# Tuning a minibinder against a Xanthomonadales globin

The target was a globin from Xanthomonadales, possibly one domain of a larger protein. Its binding site spanned several helices and loops, mixing hydrophobic patches with numerous arginines.

Target sequence: MSDPYSDLQQSYGRCLRGKGFIERFYEVFMASNTEVAAMFARTDFQKQRLALRRGISVAIFHAAGSSVVKRSMEQMAAVHSQGGRCPVAPHLYPYWIDSLITVIAETDEQADEALLTRWREAMDVAIGTFVQGYRTVQ

Starting binder, 83 residues: QISRKDVIKAFKEEYLKSKSFNDLVKRAEKLVEKFHKEEEEEGEEEEDPFDFNSPEAVILELLLYAKLKGPGQMSEELEKMLQ

Predicted structure:
């Protein structure tokens, strides 16, 4: 019932107010793993910027248990599944979350280790859903 | 065919009735369900998570603005979005 991640939403707002947050994330993410860099070689980053912004918001509301993002989570899980339109292999999600935390730490002057831990906890909920839905045999 | 403008108008009505952010989120949940039901009745395809004009995507963006700014700034930016 309450908003258990109000602190993350405020942190996210501080990040978005800082110029270049989304661009910096993709710089860090693509540099983190060559497979990631290859995935974005022909990407329209204007559209990708909007997709990331929405994805982070979806993940926060999902971790809070809100049904406002239920269909978005289901559709994103399907899109990123093995047979989906934009598959994301489960081994890549650690690079995604590590890159996000790095950029939050760079951008949000108020972030401390406790806040970053909470960011990781919330994102792990969404990542867990995507990994569970991938259906990849290891 | 549910337009972005229709979704914003419906959200504004719920925003004005809401008593707290948590109440607004609950109202938004019902609003998303209403639009989903209307889409099914019209035979529209399932939402694409990359469709930023879908009712769910628009409502999520509006909730983001309603939460991310302080009360005064949220009101000003939200009013701009709702015009």

Every structure and binding effect described here was computed rather than measured. In each round, a script mutated the best binder so far, called the template.

## Round 1

Glu47Asp, Pro49Asn and Glu56Lys came together. On the target, Arg71 had contacted both glutamates, Ser72 had hydrogen-bonded to binder Glu56, and Gln75 and Val79 had touched the proline. The variant was predicted to bind worse and was dropped. It could not be placed reliably, though a lysine near target Arg71 may have been repelled.

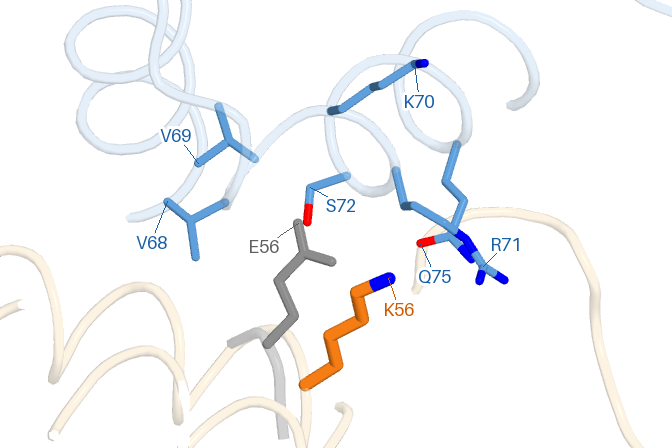
Glu56Lys near target Arg71 and Ser72, with the old side chain gray, the new one orange and target residues blue. These views use one predicted model apiece and draw its polar contacts as dashes; some don't hold up in repeat predictions, and the text doesn't count them.

## Round 2

Lys26Ser, Glu29Phe and Glu56Asp replaced, respectively, a contact with target Met1, hydrogen bonds to target Ser66 and Ser67, and hydrogen bonds to target Ser72. Modelling suggested that they hindered recognition, so the template stayed. Lost hydrogen bonding was a possible cause, but no dependable structure emerged.

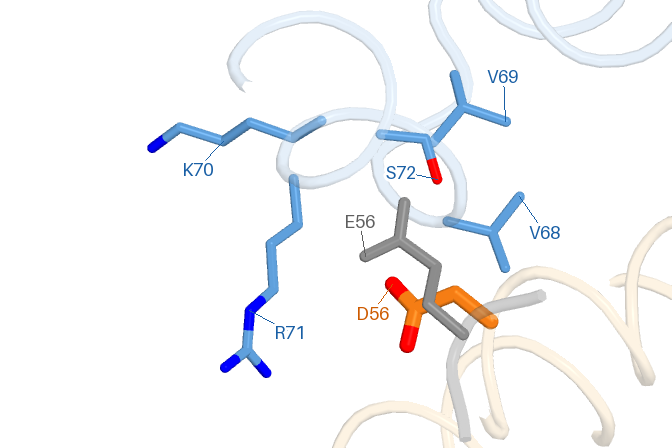
Glu56Asp beside target Val69, Arg71 and Ser72.

## Round 3

Pro49Gln and Leu68Ser changed residues touching target Val79 and Gly13, respectively, while Gln73Trp changed one without a steady partner. Against the template, predicted binding was about unchanged, and nothing was kept. The new contacts were uncertain.

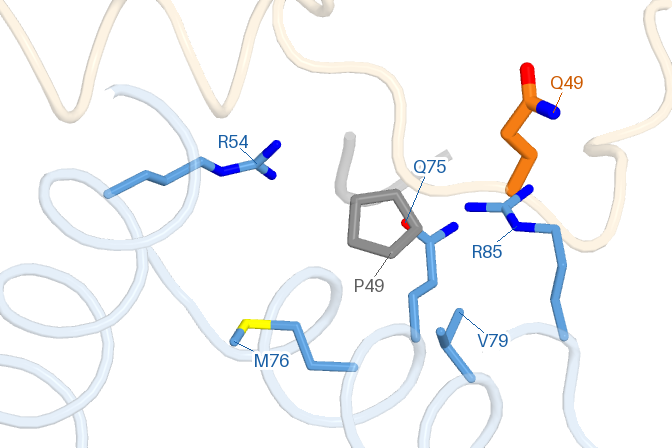
Pro49Gln, overlaid on the template's pose, near target Arg54, Gln75 and Val79.

## Round 4

This round combined Glu29Tyr, Ala57Asp and Lys67Arg. The old residues had met target Ser66, Arg54 and Asp3, respectively. The variant was expected to bind about equally and was not adopted. The aspartate formed a salt bridge with target Arg54 and the arginine preserved one with Asp3, but the tyrosine lost the glutamate's hydrogen bonds. Gains and losses may have cancelled.

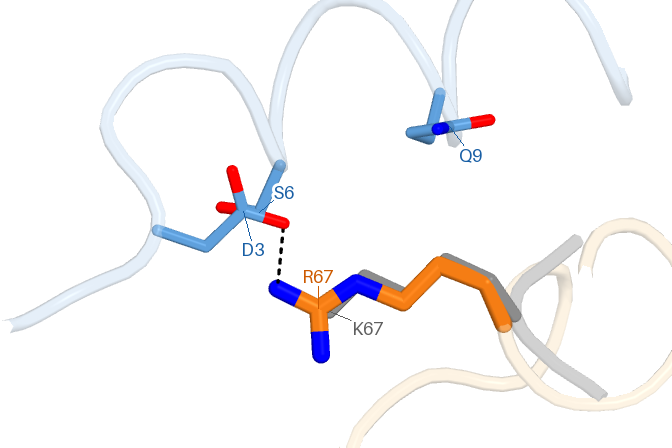
Lys67Arg with target Asp3, Ser6 and Gln9.

## Round 5

Phe21Ile replaced a ring resting on target Phe61, and Glu46Asp shortened a loop residue that grazed target Arg71 and Gln75. The model suggested little effect on recognition, leaving the template in place. No trustworthy arrangement was available to explain this.

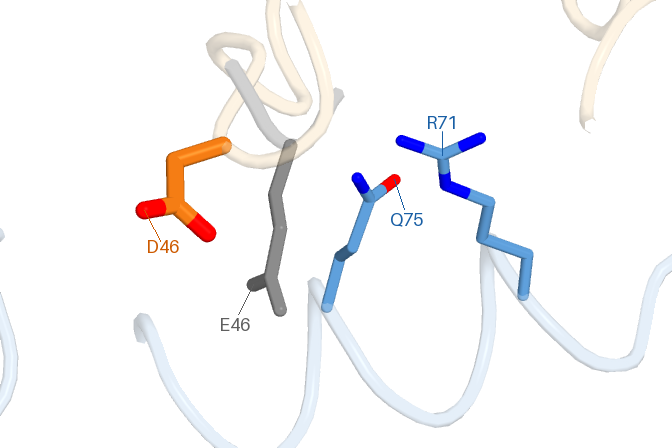
Glu46Asp near target Arg71 and Gln75.

## Round 6

Ala28Phe enlarged a helix 2 residue that brushed target Val68, while Pro49Ala removed a ring lying against target Gln75 and Val79. The pair was predicted to make a poorer binder and was discarded. Its placement was uncertain, so crowding or a floppier loop were only possibilities.

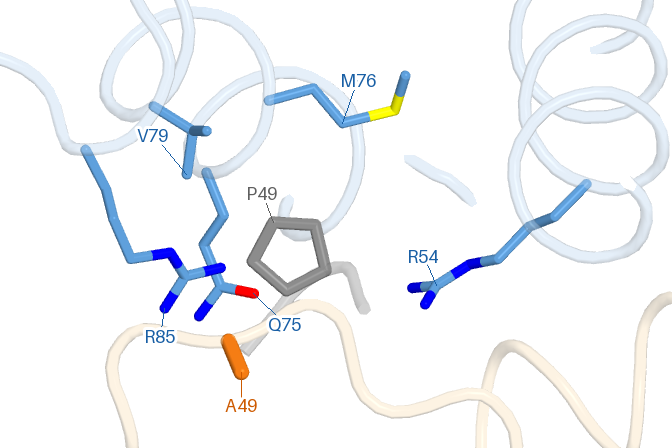
Pro49Ala, overlaid on the template's pose, near target Gln75 and Val79.

## Round 7

Glu39Asp and Lys67Leu altered the salt-bridge partners of target Arg71 and Asp3, respectively. The variant bound about equally in the prediction and was not retained. The aspartate kept its bridge, whereas the leucine touched only target Gln9, suggesting that pairing with target Asp3 was dispensable.

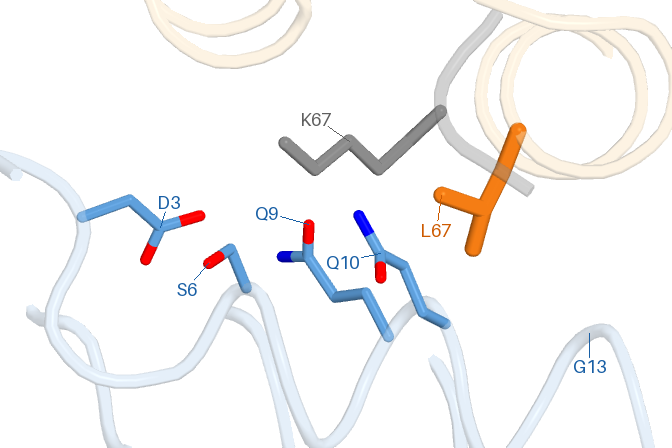
Lys67Leu beside target Asp3, Ser6 and Gln9.

## Round 8

The mutations were Ser20Asp, His36Glu and Val58Ile. Only the histidine had made steady contact, hydrogen-bonding to target Arg71. Modelled recognition was about the same, and the template stood. An acid might have suited that arginine, but the structure was too uncertain to show a pairing.

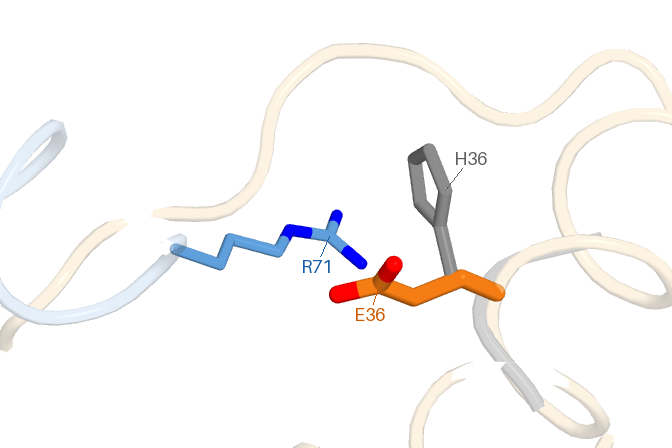
His36Glu near target Arg71.

## Round 9

Leu68Tyr alone changed a helix 3 residue lying over target Gly13. It was predicted to leave binding roughly unchanged and was not kept. Its contacts were unresolved, but serine had also been tolerated in round 3, hinting at a permissive position.

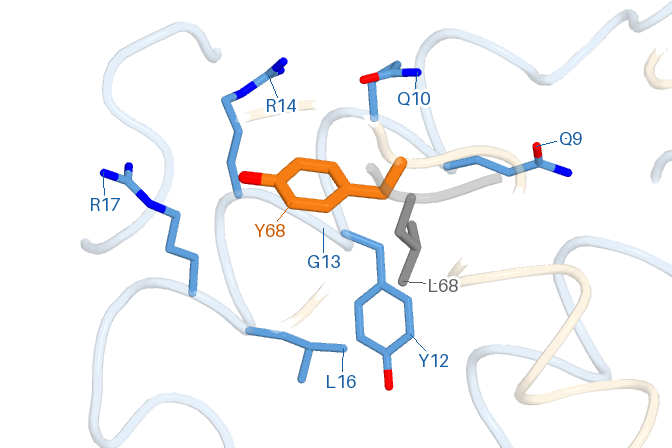
Leu68Tyr near target Gly13, Leu16 and Arg17.

## Round 10

Val25Gly changed a residue in light contact with target Phe61 and Ser66, while Val32Leu and Ile59Ser changed two that skimmed target Val68. The variant was expected to bind worse and was dropped. No reliable complex emerged, though glycine and serine may have destabilized the binder's helices.

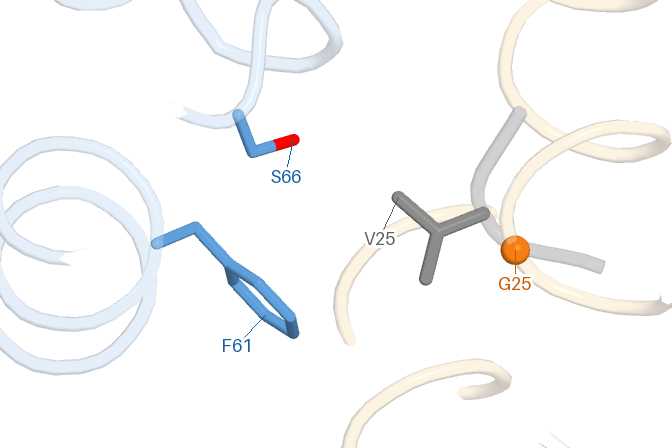
Val25Gly beside target Phe61 and Ser66.

## Round 11

Lys67Ala trimmed the helix 3 lysine that had reached target Asp3, Ser6 and Gln9. The model suggested that it enhanced recognition, and it entered the template. Alanine retained only the contact with target Gln9. Exposed salt bridges often barely repay the cost of ordering and desolvating a long side chain. Since neither the arginine nor the leucine variant had improved, small size plausibly mattered.

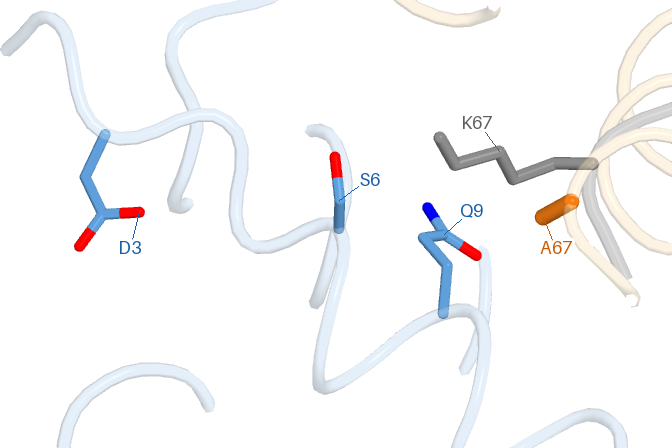
Lys67Ala with target Asp3, Ser6 and Gln9.

## Round 12

Pro49Glu and Phe50Asp added acids to the binder's loop. The proline had touched target Gln75 and Val79, and the phenylalanine target Lys47, Ala51 and Cys86. Predicted binding was about level with the template, which stayed. The glutamate met target Gln75 and the aspartate paired with Arg85, perhaps offsetting lost hydrophobic contact.

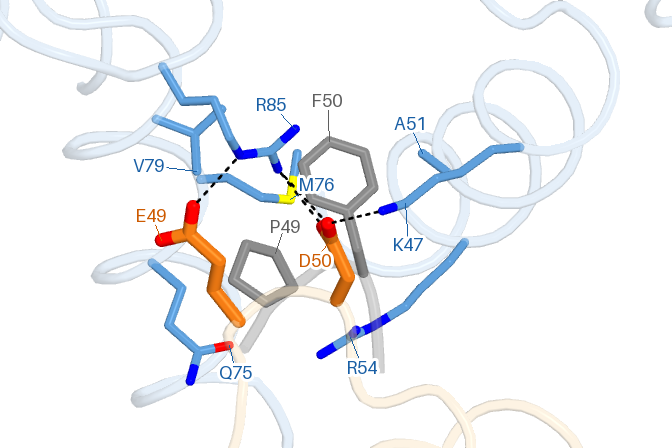
Pro49Glu and Phe50Asp near target Ala51, Gln75 and Arg85.

## Round 13

Phe21Tyr changed the ring against target Phe61, and Pro49Ile the loop residue against target Gln75 and Val79. The variant was predicted to bind better and became the template. The tyrosine made only glancing contacts, while the isoleucine additionally reached target Met76, and binder Asp51 gained a backbone hydrogen bond to target Arg54. A better-seated loop seemed plausible, although neither mutation was tested alone.

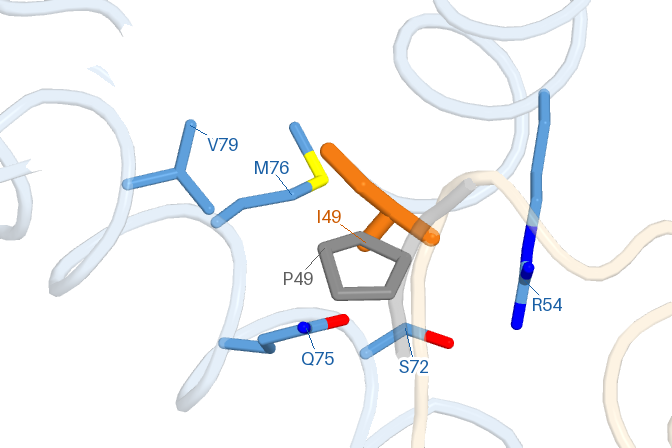
Pro49Ile among target Arg54, Gln75, Met76 and Val79.

## Round 14

Ile49Tyr and Asp51Gln changed loop residues with backbone hydrogen bonds to target Arg54. Leu60Lys changed a helix 3 residue nestled against target Val58, Phe61 and Val69. Modelling suggested that they severely hindered recognition, and they were rejected. The geometry was unresolved, but burying a charge in that hydrophobic patch could have been costly, as could the tyrosine's bulk.

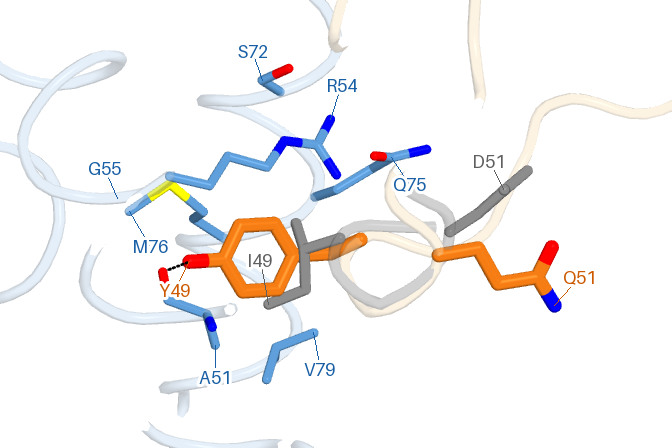
Ile49Tyr and Asp51Gln near target Arg54, Met76 and Val79.

## Round 15

Phe52Leu shrank a loop residue covering target Leu50 and Ala51, and Ala57Trp enlarged one that just reached target Arg54. They were predicted to leave a poorer binder and were dropped. The leucine lost target Ala51, while the tryptophan leaned on target Arg54, whose salt bridge to binder Glu47 disappeared. Either change could have unsettled the loop.

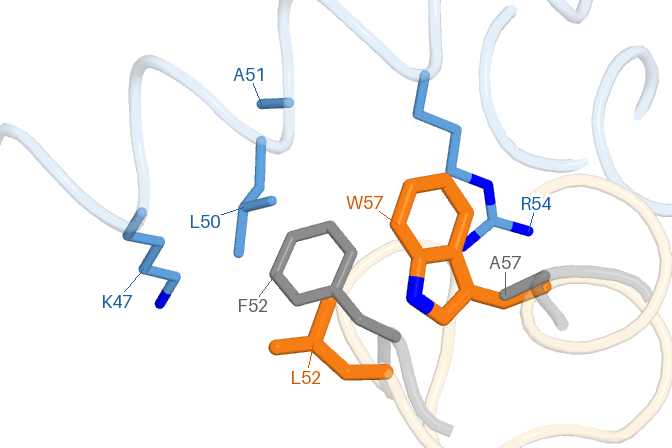
Phe52Leu and Ala57Trp beside target Leu50, Ala51 and Arg54.

## Round 16

Asn22Met, Glu56Val and Ala57Asp came together. The asparagine had touched target Pro4, the glutamate had hydrogen-bonded to target Ser72, and the alanine had grazed target Arg54. The variant was predicted to bind far better and became the template.

The methionine lay against target Ser2 and Pro4, binder Tyr21 and Val25 gained contacts with the target's N-terminus, and the aspartate formed a salt bridge with target Arg54. The new valine made little contact. Ala57Asp had brought no net gain in round 4, so its companions may have mattered, through closer packing or by avoiding adjacent acids.

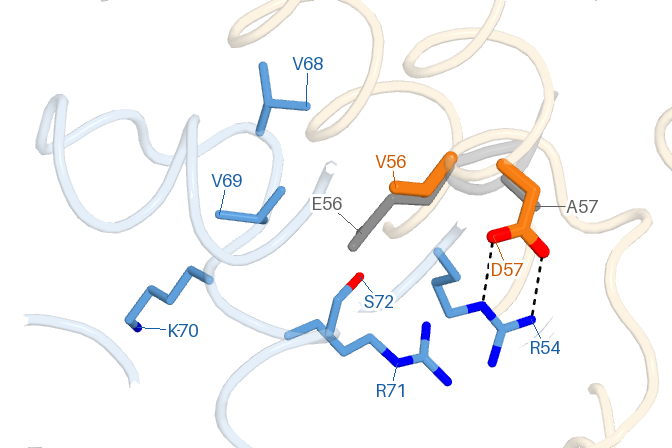
Glu56Val and Ala57Asp near target Arg54, Val68 and Ser72.

## Round 17

Val32Phe alone enlarged a helix 2 residue seated against target Val68. The model suggested that it greatly hindered recognition, so valine stayed. The ring still touched target Val68, but binder residues 21, 22 and 25 lost contacts with the target's N-terminus, while helix 3 gained some with target Leu16 and Arg17. The extra bulk probably tilted the binder.

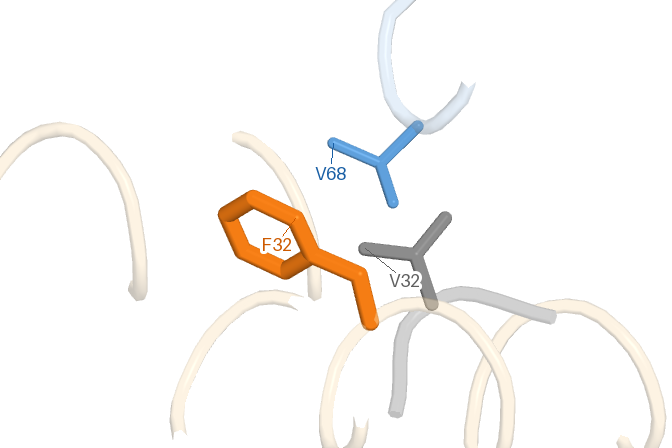
Val32Phe beside target Val68.

## Round 18

Val32Glu, Ile49Glu and Tyr65Gln replaced residues contacting target Val68, Val79 and Arg53, respectively. Predicted binding fell below the template's, and none was kept. The glutamates formed salt bridges with target Arg71 and Arg85, but binder Glu39 lost its own bridge and the glutamine lacked the tyrosine's hydrogen bond. The new charge pairs apparently did not cover the losses.

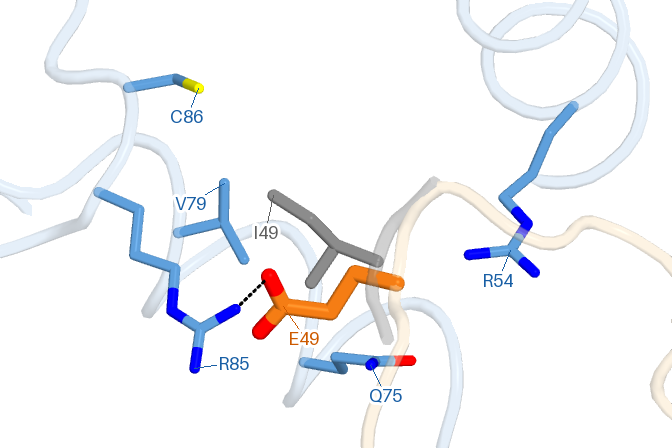
Ile49Glu near target Arg54, Val79 and Arg85.

## Round 19

Glu29His and His36Gln changed helix 2, where the glutamate had hydrogen-bonded to target Ser66 and Ser67 and the histidine had touched target Arg71. The variant was expected to bind far worse and was rejected. Binder His29 kept the bond to target Ser66 but lost Ser67, and the glutamine moved to target Val68. The same N-terminal contacts vanished as in round 17, suggesting another shift of the helix.

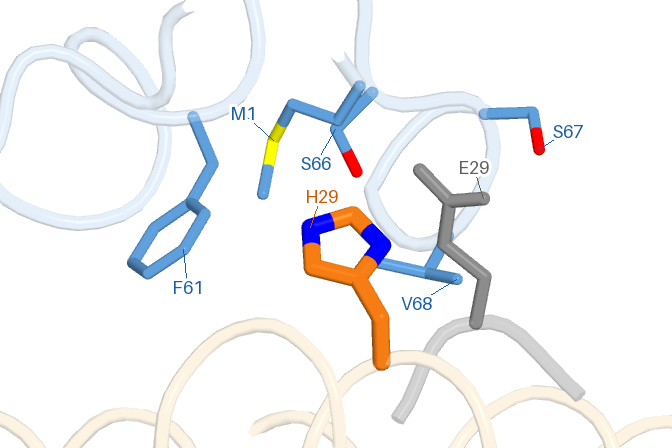
Glu29His among target Met1, Ser66, Ser67 and Val68.

## What this target wants

The best design came from round 16 and carried Phe21Tyr, Asn22Met, Pro49Ile, Glu56Val, Ala57Asp and Lys67Ala. It was predicted to bind far better than the starting binder.

Final sequence: QISRKDVIKAFKEEYLKSKSYMDLVKRAEKLVEKFHKEEEEEGEEEEDIFDFNSPVDVILELLLYAALKGPGQMSEELEKMLQ

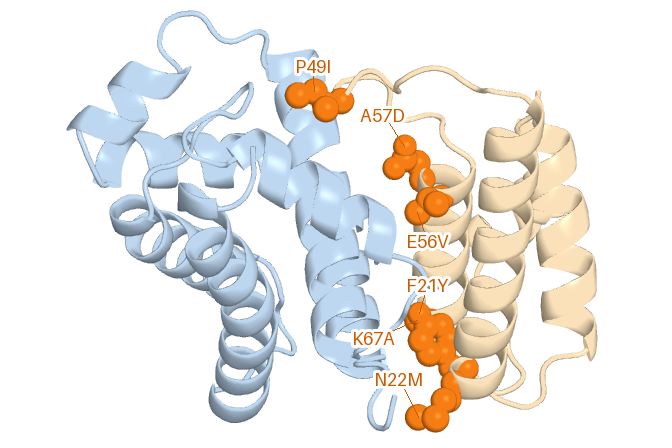
The final complex, with the target pale blue, the binder pale orange and mutated side chains as orange spheres.

On binder helix 2, the predictions favored Tyr21, Met22 and Val25 against the target's N-terminus, a hydrogen-bonding Glu29 at target Ser66 and Ser67, and a compact Val32 against target Val68. In the binder's loop, they favored hydrophobic Ile49 and Phe52 over target Val79 and Leu50. On helix 3, the favored design placed Leu60 against target Phe61, Asp57 opposite target Arg54, and a small Ala67 beside target Gln9.

Only the preferences at binder positions 32 and 67 were isolated by single mutations, and the clearest thing to avoid was bulk at 32. More tentatively, the predictions disfavored lysine at 60, histidine at 29 and tryptophan at 57. Despite the site's many arginines, trading hydrophobic contacts for extra salt bridges brought no predicted gain.